Client: The target is coenzyme PQQ synthesis protein D (PqqD) from Fictibacillus: MSKRQKKNLLTLKPTLKKGYYKEVRQDGAPYLMVPRNNWLEKLSIRLLKQPRYYPVKLDDLGGFVVDHLTGNETVAEIATHIENEFHEAAKPTLPRLAKFIEILEVNDWITFKEEG

The starting nanobody, numbered sequentially like the target, is: ELQLVESGGGLVQAGGSLTVSCAASGFTFSGYVMGWSRQAPGKERELVAYINIGGKTNYEDTVKGRFTISRDNAKNTLYLQMNSLKPEDTAMYYCARRSISFSEGDYWGQGTQVTVSG

The two are predicted to dock like this:
């Protein structure tokens, strides 16, 4: 099923949802800062004293990809940027990028614009 | 010592039900997207279901309505309830921790065999 829709994924333009952002923290690594926004998570902030954001550590390639989640580039275009920047370290680029995007989508951290 | 240990597989008649479990240790279970994959003889491994950090689920079309993935973060355990089983569901079922790292692959358990006869 997901394999049949790989070509359709490649033409979509992923974007971080409002309130999500990348931050390079004190250890020098990129992190995706994930807000606690739903009512259960807001309750956990108040009752369990959880921080308003939780950081998700990325590797350098993941941080680079997150910089391109602006809604302006297709997944295919992002793959080209990855290969130009990281060459062999990114290979096999399309399968890895597709998996990364799927993980972000499954967590509801990104949305997609239609190819336009 | 990261470990994913699957259990609960077995032989079941077509139309029957079975629940497989995955006991996780060596990492913060609640912080990961978890999933189930399967591999039938002579076929590629396919992802059948996953459950995100917030508990939202996703399923491959061939199992939608029949399979239910769930997690118990207090027990560090992942479940797959399989109903209305078909012979085509016969496979080795693997628990997967989905890596968010671009450079690292997913981590898989050893698997539990599910065989659907009839």
């Amino acid at each position: 099923m997901s394999k049949r829709q790989k070509k359709n994924l490649l033409t979509l333009k992923p974007t971080l949802k409002k309130g999500y952002y990348k931050e390079v923290r004190q250890d020098g690594a990129p992190y995706l800062m994930v807000p606690r926004n739903n009512w259960l998570e807001k309750l956990s902030i108040r009752l369990l004293k959880q921080p308003r954001y939780y950081p998700v550590k990325l590797d350098d390639l993941g941080g680079f990809v997150v910089d391109h989640l602006t809604g302006n580039e297709t997944v295919a275009e992002i793959a080209t940027h990855i290969e130009n920047e990281f060459h062999e370290a990114a290979k096999p680029t399309l399968p890895r990028l597709a998996k990364f995007i799927e993980i972000l989508e499954v967590n509801d951290w990104i949305t997609f614009k239609e190819e336009g | 010592e990261l470990q994913l240990v699957e259990s609960g597989g077995g032989l079941v008649q077509a139309g029957g039900s079975l629940t497989v479990s995955c006991a996780a240790s060596g990492f913060t279970f609640s912080g990961y997207v978890m999933g189930w994959s399967r591999q039938a003889p002579g076929k590629e491994r396919e992802l059948v279901a996953y459950i995100n950090i917030g508990g939202k689920t996703n399923y491959e079309d061939t199992v939608k309505g029949r399979f239910t993935i769930s997690r118990d973060n207090a027990k560090n355990t992942l479940y797959l309830q399989m109903n209305s089983l078909k012979p085509e569901d016969t496979a080795m079922y693997y628990c997967a921790r989905r890596s968010i790292s671009f450079s690292e692959g997913d981590y898989w358990g050893q698997g539990t065999q599910v065989t659907v006869s009839g």

Consultant: All the structures and binding changes here are computational predictions, not experimental observations.

Client: How does the binder swap Y50S, in CDR2, fare?

Consultant: It ranks worse than the starting design, which remains the parent. Binder Tyr50 rests against target Val106, and serine is probably too short to cover that nonpolar side chain. The mutant has no reliable pose to confirm this.

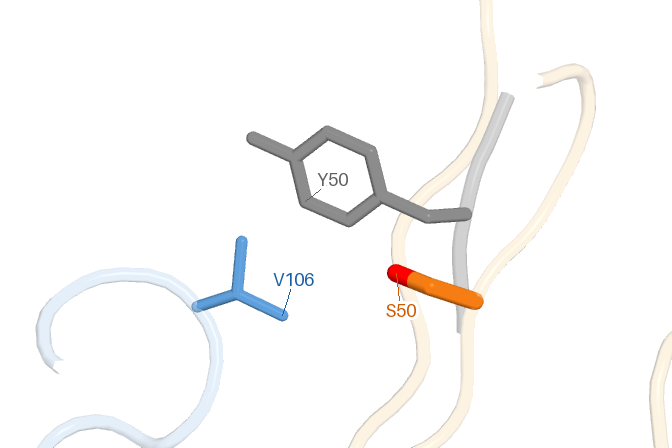
Y50S beside target Val106, with the old side chain gray, the new one orange and target residues blue. Throughout, dashed lines are the polar contacts of just the one model drawn; the description keeps to bonds found in a majority of the models.

Client: What about N52D, in the same loop?

Consultant: Predicted affinity decreases. Binder Asn52 hydrogen-bonds to the backbone of target Val106 and lies against Val106 and Asn107. The mutant's placement is uncertain, but aspartate lacks the amide's hydrogen-bond donor and may be repelled by nearby target Asp108.

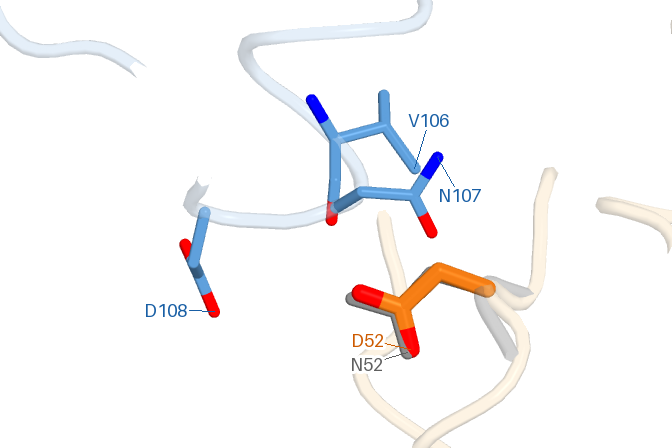
N52D laid onto the parent's pose, with target Val106, Asn107 and Asp108.

Client: And K56P, also in CDR2?

Consultant: It underperforms in silico. Binder Lys56 forms a salt bridge with target Asp108. Proline removes the positive charge and constrains the backbone, and without a dependable pose I cannot separate those effects.

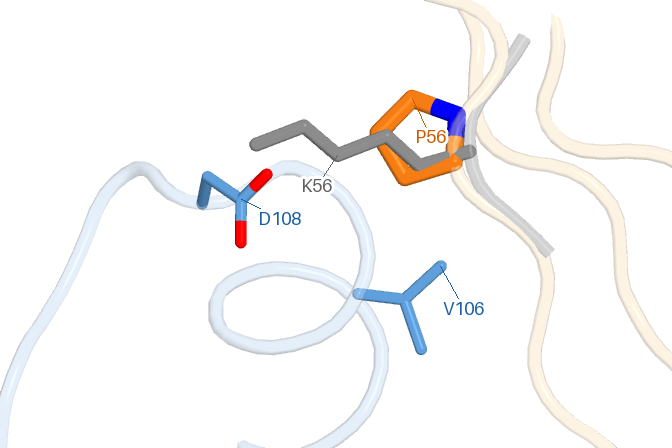
K56P laid onto the parent's pose, with target Val106 and Asp108.

Client: What does an aromatic swap, N52F, do?

Consultant: This mutant ranks lower. Its contacts are unresolved, but phenylalanine cannot reproduce the hydrogen bond from binder Asn52 to the target backbone, and its ring may be too bulky here.

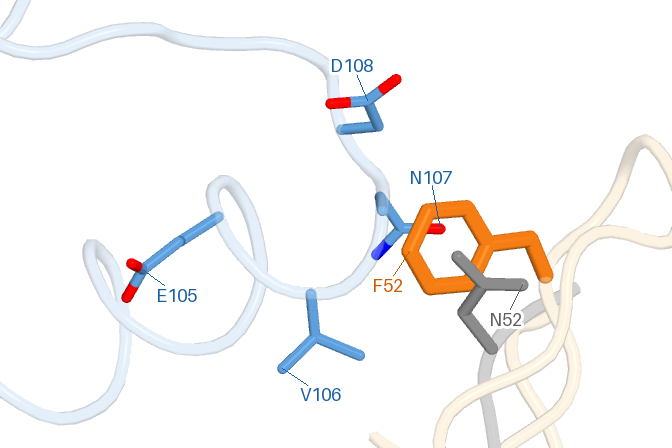
N52F near target Glu105, Val106, Asn107 and Asp108.

Client: Suppose a charge in CDR3 is reversed, with D106K?

Consultant: Predicted affinity decreases. Binder Asp106 makes a salt bridge with target Lys99. The swap would put like charges where opposite ones pair, a plausible cause, although no clear bound arrangement emerges.

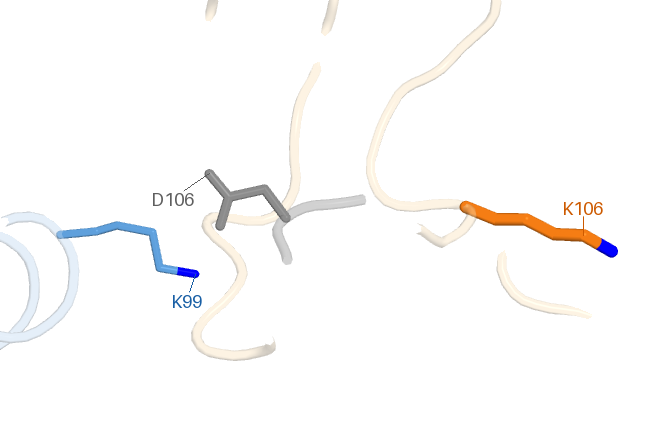
D106K laid onto the parent's pose, with target Lys99.

Client: How does N52H compare?

Consultant: It ranks worse than the parent and has no trustworthy pose. Histidine can form hydrogen bonds, but its ring may not meet the backbone of target Val106 as the smaller amide of binder Asn52 does.

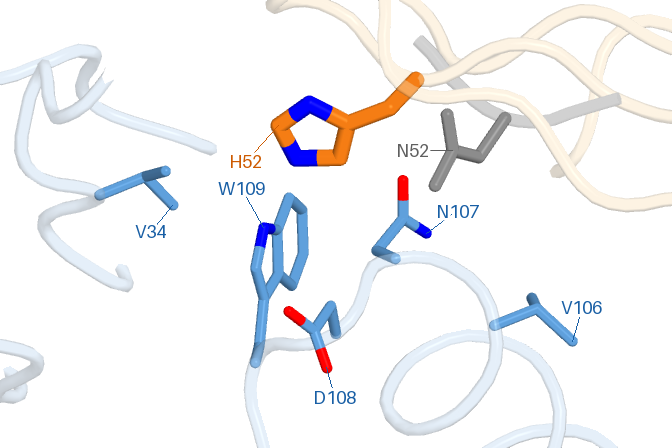
N52H with target Val34, Val106, Asn107, Asp108 and Trp109.

Client: What happens with F102M, in CDR3?

Consultant: It ranks better and becomes the parent. Binder Phe102 occupies a largely nonpolar pocket formed by target Leu61, Val65, Ile82, Arg96, Leu97 and Phe100. Methionine keeps these contacts except Ile82 and adds target Gly62. Its backbone retains a hydrogen bond to target Asp59 and gains one to Arg96, while binder Ile100 loses touch with target Trp109. The flexible, hydrophobic chain may let the loop settle more comfortably between the helices.

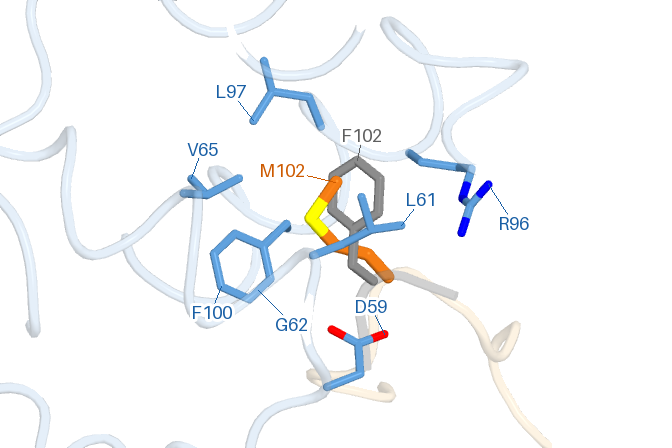
F102M among target Asp59, Leu61, Gly62, Val65, Arg96, Leu97 and Phe100.

Client: And M102I on that parent?

Consultant: The mutant underperforms in silico. Its pose is uncertain, but isoleucine branches next to the backbone and may fit the target pocket less well than unbranched methionine, despite being hydrophobic too.

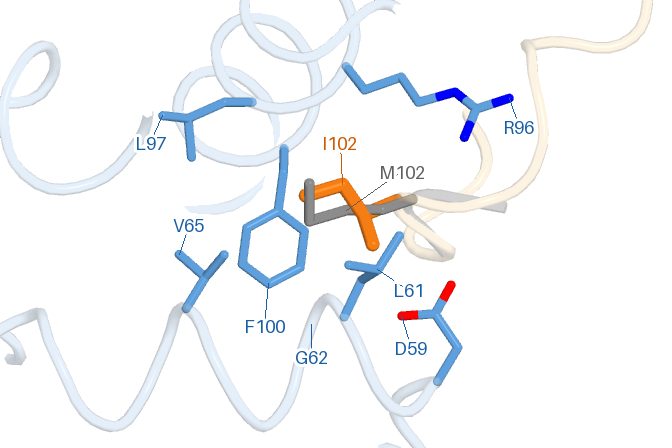
M102I with target residues including Leu61, Val65, Leu97 and Phe100.

Client: What about the neighbouring swap, S103Y?

Consultant: Predicted affinity increases, so the parent now carries F102M and S103Y. Binder Ser103 hydrogen-bonds to target Asp59 through both side chain and backbone. Tyrosine instead lies along target Asp59, Asp60 and Leu61, hydrogen-bonds to Asp60, and bonds through its backbone to Arg96. Binder Ile100 also picks up contact with target Leu58. The ring probably helps by covering the pocket's rim while still offering a polar group.

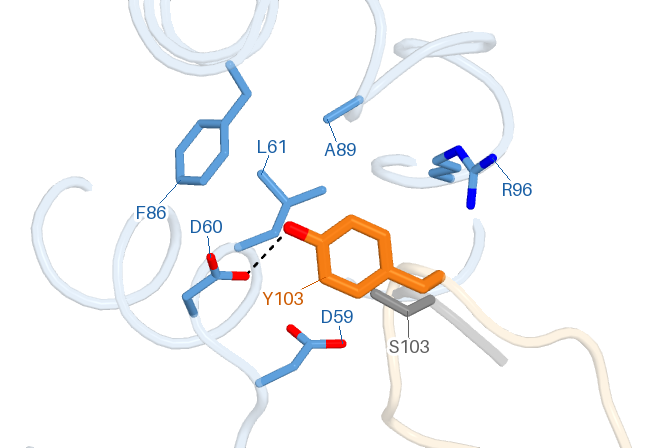
S103Y with target Asp59, Asp60, Leu61, Phe86, Ala89 and Arg96.

Client: How does S101H, also in CDR3, do?

Consultant: It ranks about the same and is not kept. Binder Ser101 hydrogen-bonds to target Asp59, whereas histidine bonds to the backbone of target Lys57 and touches Leu58. Elsewhere, binder Arg98 meets target Lys99, and the binder Tyr103 backbone bonds to target Asp59. However, binder Ile53 leaves target Trp109, and binder Met102 and Tyr103 lose their backbone bonds to target Arg96. Gains and losses seem to cancel.

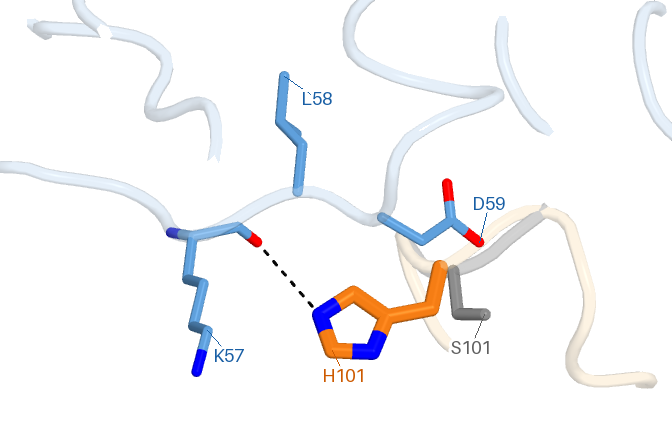
S101H beside target Lys57, Leu58 and Asp59.

Client: What if I100L and M102E come together?

Consultant: That mutant ranks far lower, with no reliable pose. In the parent, binder Ile100 touches target Val56, Leu58, Phe100 and Ile103, and binder Met102 fills the pocket. Burying glutamate's charge there could be costly, and leucine may fit its patch differently, but neither swap is tested alone.

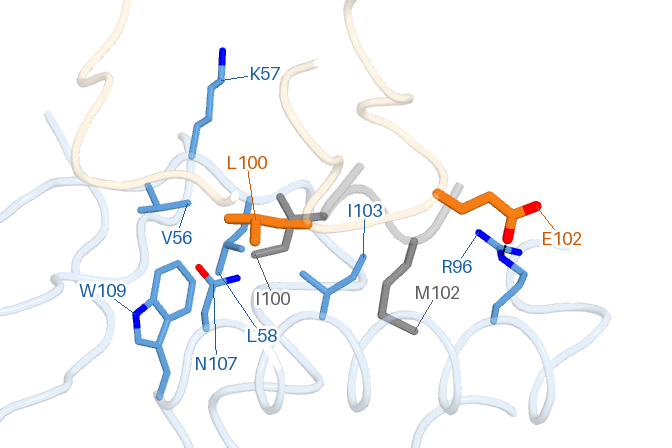
I100L and M102E with target residues including Val56, Leu58, Arg96 and Ile103.

Client: How does M102I fare now that binder Tyr103 is present?

Consultant: It again ranks worse. Isoleucine keeps the backbone bond to target Asp59 and contact with Leu61, Gly62, Arg96 and Phe100, but no longer reaches Val65 or Leu97. Binder residues 102 and 103 also lose their backbone bonds to target Arg96. This suggests that the pocket rewards reach as well as hydrophobicity.

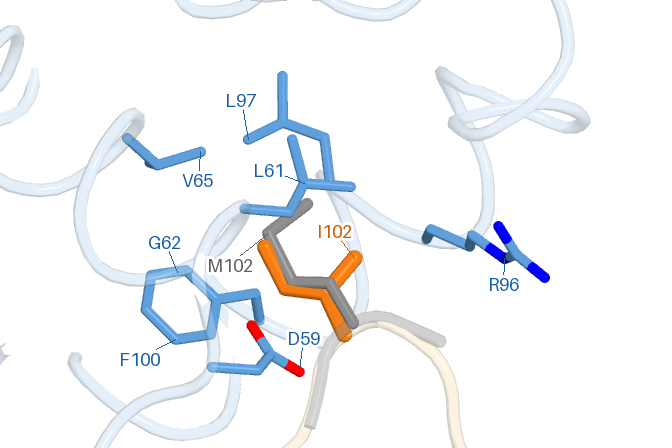
M102I among target Asp59, Leu61, Gly62, Val65, Arg96, Leu97 and Phe100.

Client: And N52H on the current parent?

Consultant: Predicted affinity decreases. Histidine still touches target Val106 and Asn107, but hydrogen-bonds to Asn107 in place of the Val106 backbone. Together with the aspartate and phenylalanine mutants, this points to that particular backbone bond as the advantage of binder Asn52.

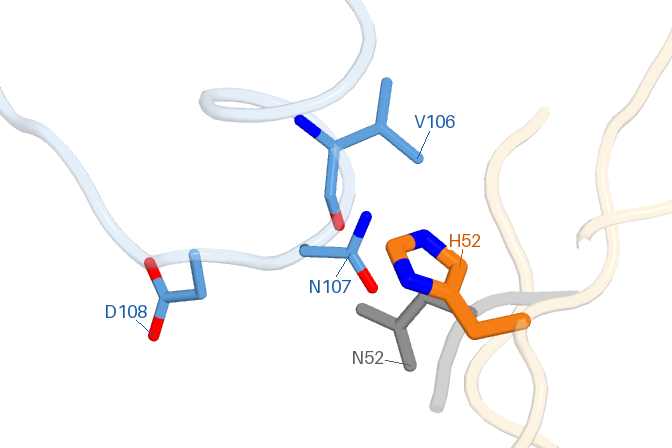
N52H beside target Val106, Asn107 and Asp108.

Client: What does S99R do in CDR3?

Consultant: It underperforms in silico by a wide margin. Binder Ser99 hydrogen-bonds through its backbone to target Lys99. Arginine might crowd the loop or repel that lysine, though the mutant cannot be placed well enough to tell.

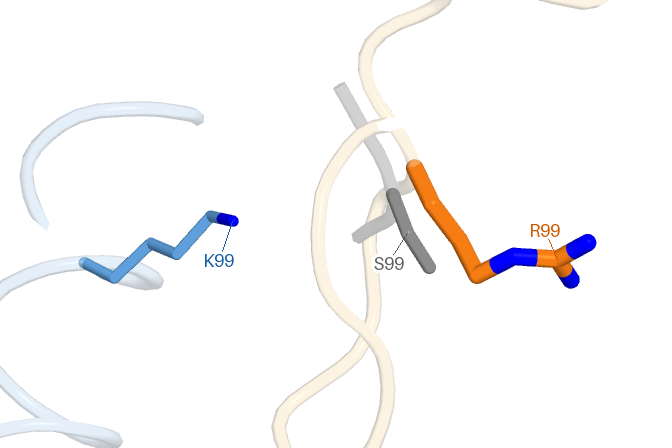
S99R near target Lys99.

Client: How about Y103G?

Consultant: It ranks far worse. Glycine removes the ring that covers target Asp59, Asp60 and Leu61, along with the hydrogen bond to Asp60. It may also loosen CDR3, although there is no dependable pose to check.

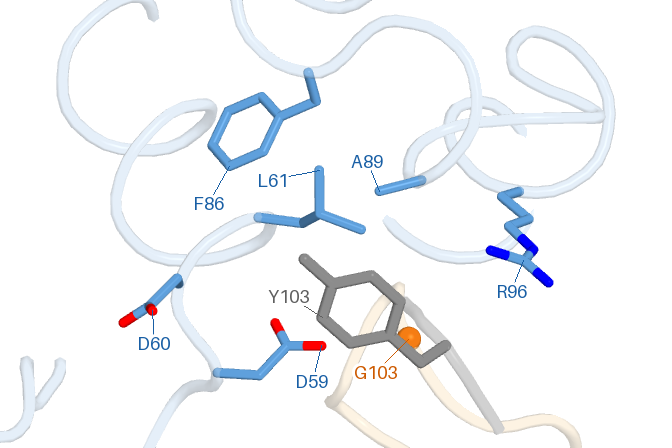
Y103G with target Asp59, Asp60, Leu61, Phe86, Ala89 and Arg96.

Client: What comes of pairing Y50S with I100Y?

Consultant: Predicted affinity increases greatly, and both swaps join the parent. Binder Ser50 gives up target Val106 and has no stable partner on the target. Binder Tyr100 keeps target Val56 and Ile103, loses Leu58 and Phe100, and adds contact with Trp109 and a hydrogen bond to Asn107. The binder Tyr103 backbone gains a bond to target Asp59, while binder Ser99 and Glu104 lose their backbone bonds to target Lys99.

Tyrosine plausibly suits a nonpolar patch with a polar edge. Still, I100Y is never tested alone, and Y50S alone ranks worse on a different parent, so the credit belongs to the pair.

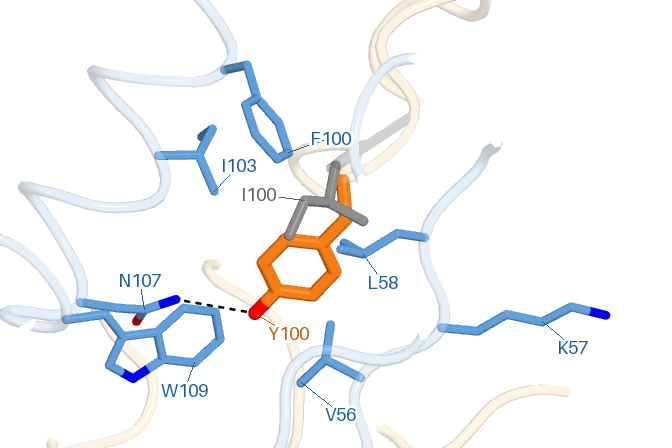
I100Y with target Val56, Lys57, Leu58, Phe100, Ile103, Asn107 and Trp109.

Client: And S99I on that parent?

Consultant: It ranks far lower. Serine and isoleucine alike only graze target Lys99 and Ile103, so direct contacts do not explain the drop. Binder Glu104 regains its backbone bond to target Lys99, but binder Met102 loses target Gly62, and binder Tyr103 loses its backbone bond to target Arg96. Since arginine also fares poorly here, the loop may need a small residue to hold its shape.

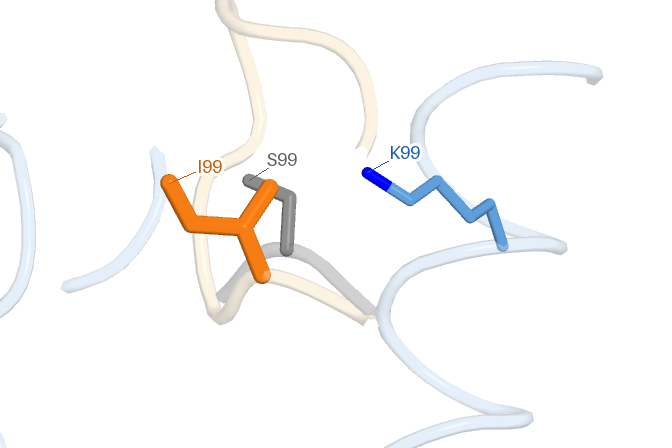
S99I near target Lys99.

Client: Which design ranks highest overall?

Consultant: The one carrying Y50S, I100Y, F102M and S103Y. It ranks far better than the start, and its interface is predicted with moderate confidence. Its sequence is: ELQLVESGGGLVQAGGSLTVSCAASGFTFSGYVMGWSRQAPGKERELVASINIGGKTNYEDTVKGRFTISRDNAKNTLYLQMNSLKPEDTAMYYCARRSYSMYEGDYWGQGTQVTVSG

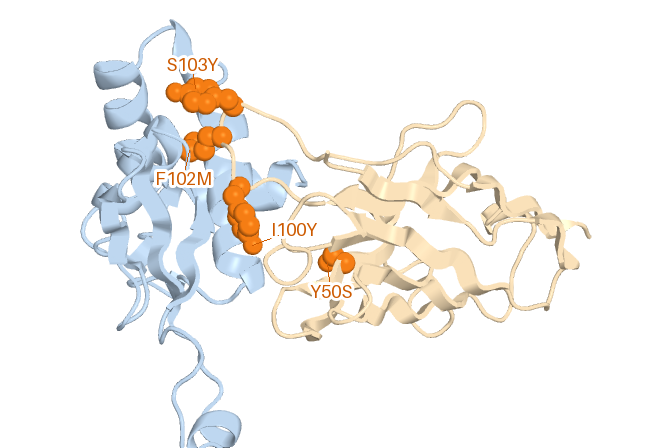
The final complex, with the target pale blue, the binder pale orange and side chains that differ from the start as orange spheres.

Client: So what does this target want from a binder?

Consultant: The predictions favor an interface carried mainly by CDR3. Binder position 102 does best with flexible, nonpolar methionine reaching target Val65 and Leu97, and position 103 with tyrosine along target Asp59 to Leu61. Tyrosine at binder 100, favored together with Ser50, meets target Val56, Ile103, Asn107 and Trp109. Around these, the predictions favor a small serine at binder 99, an acidic residue at 106 facing target Lys99, and asparagine at 52 bonding to the target Val106 backbone. Binder 101 tolerates serine or histidine.

On the binder, they disfavor bulk at 99, isoleucine and possibly charge at 102, glycine at 103, lysine at 106, and every replacement tried at 52. Proline at 56 is also disfavored, although binder Lys56 is not among the final design's contacts.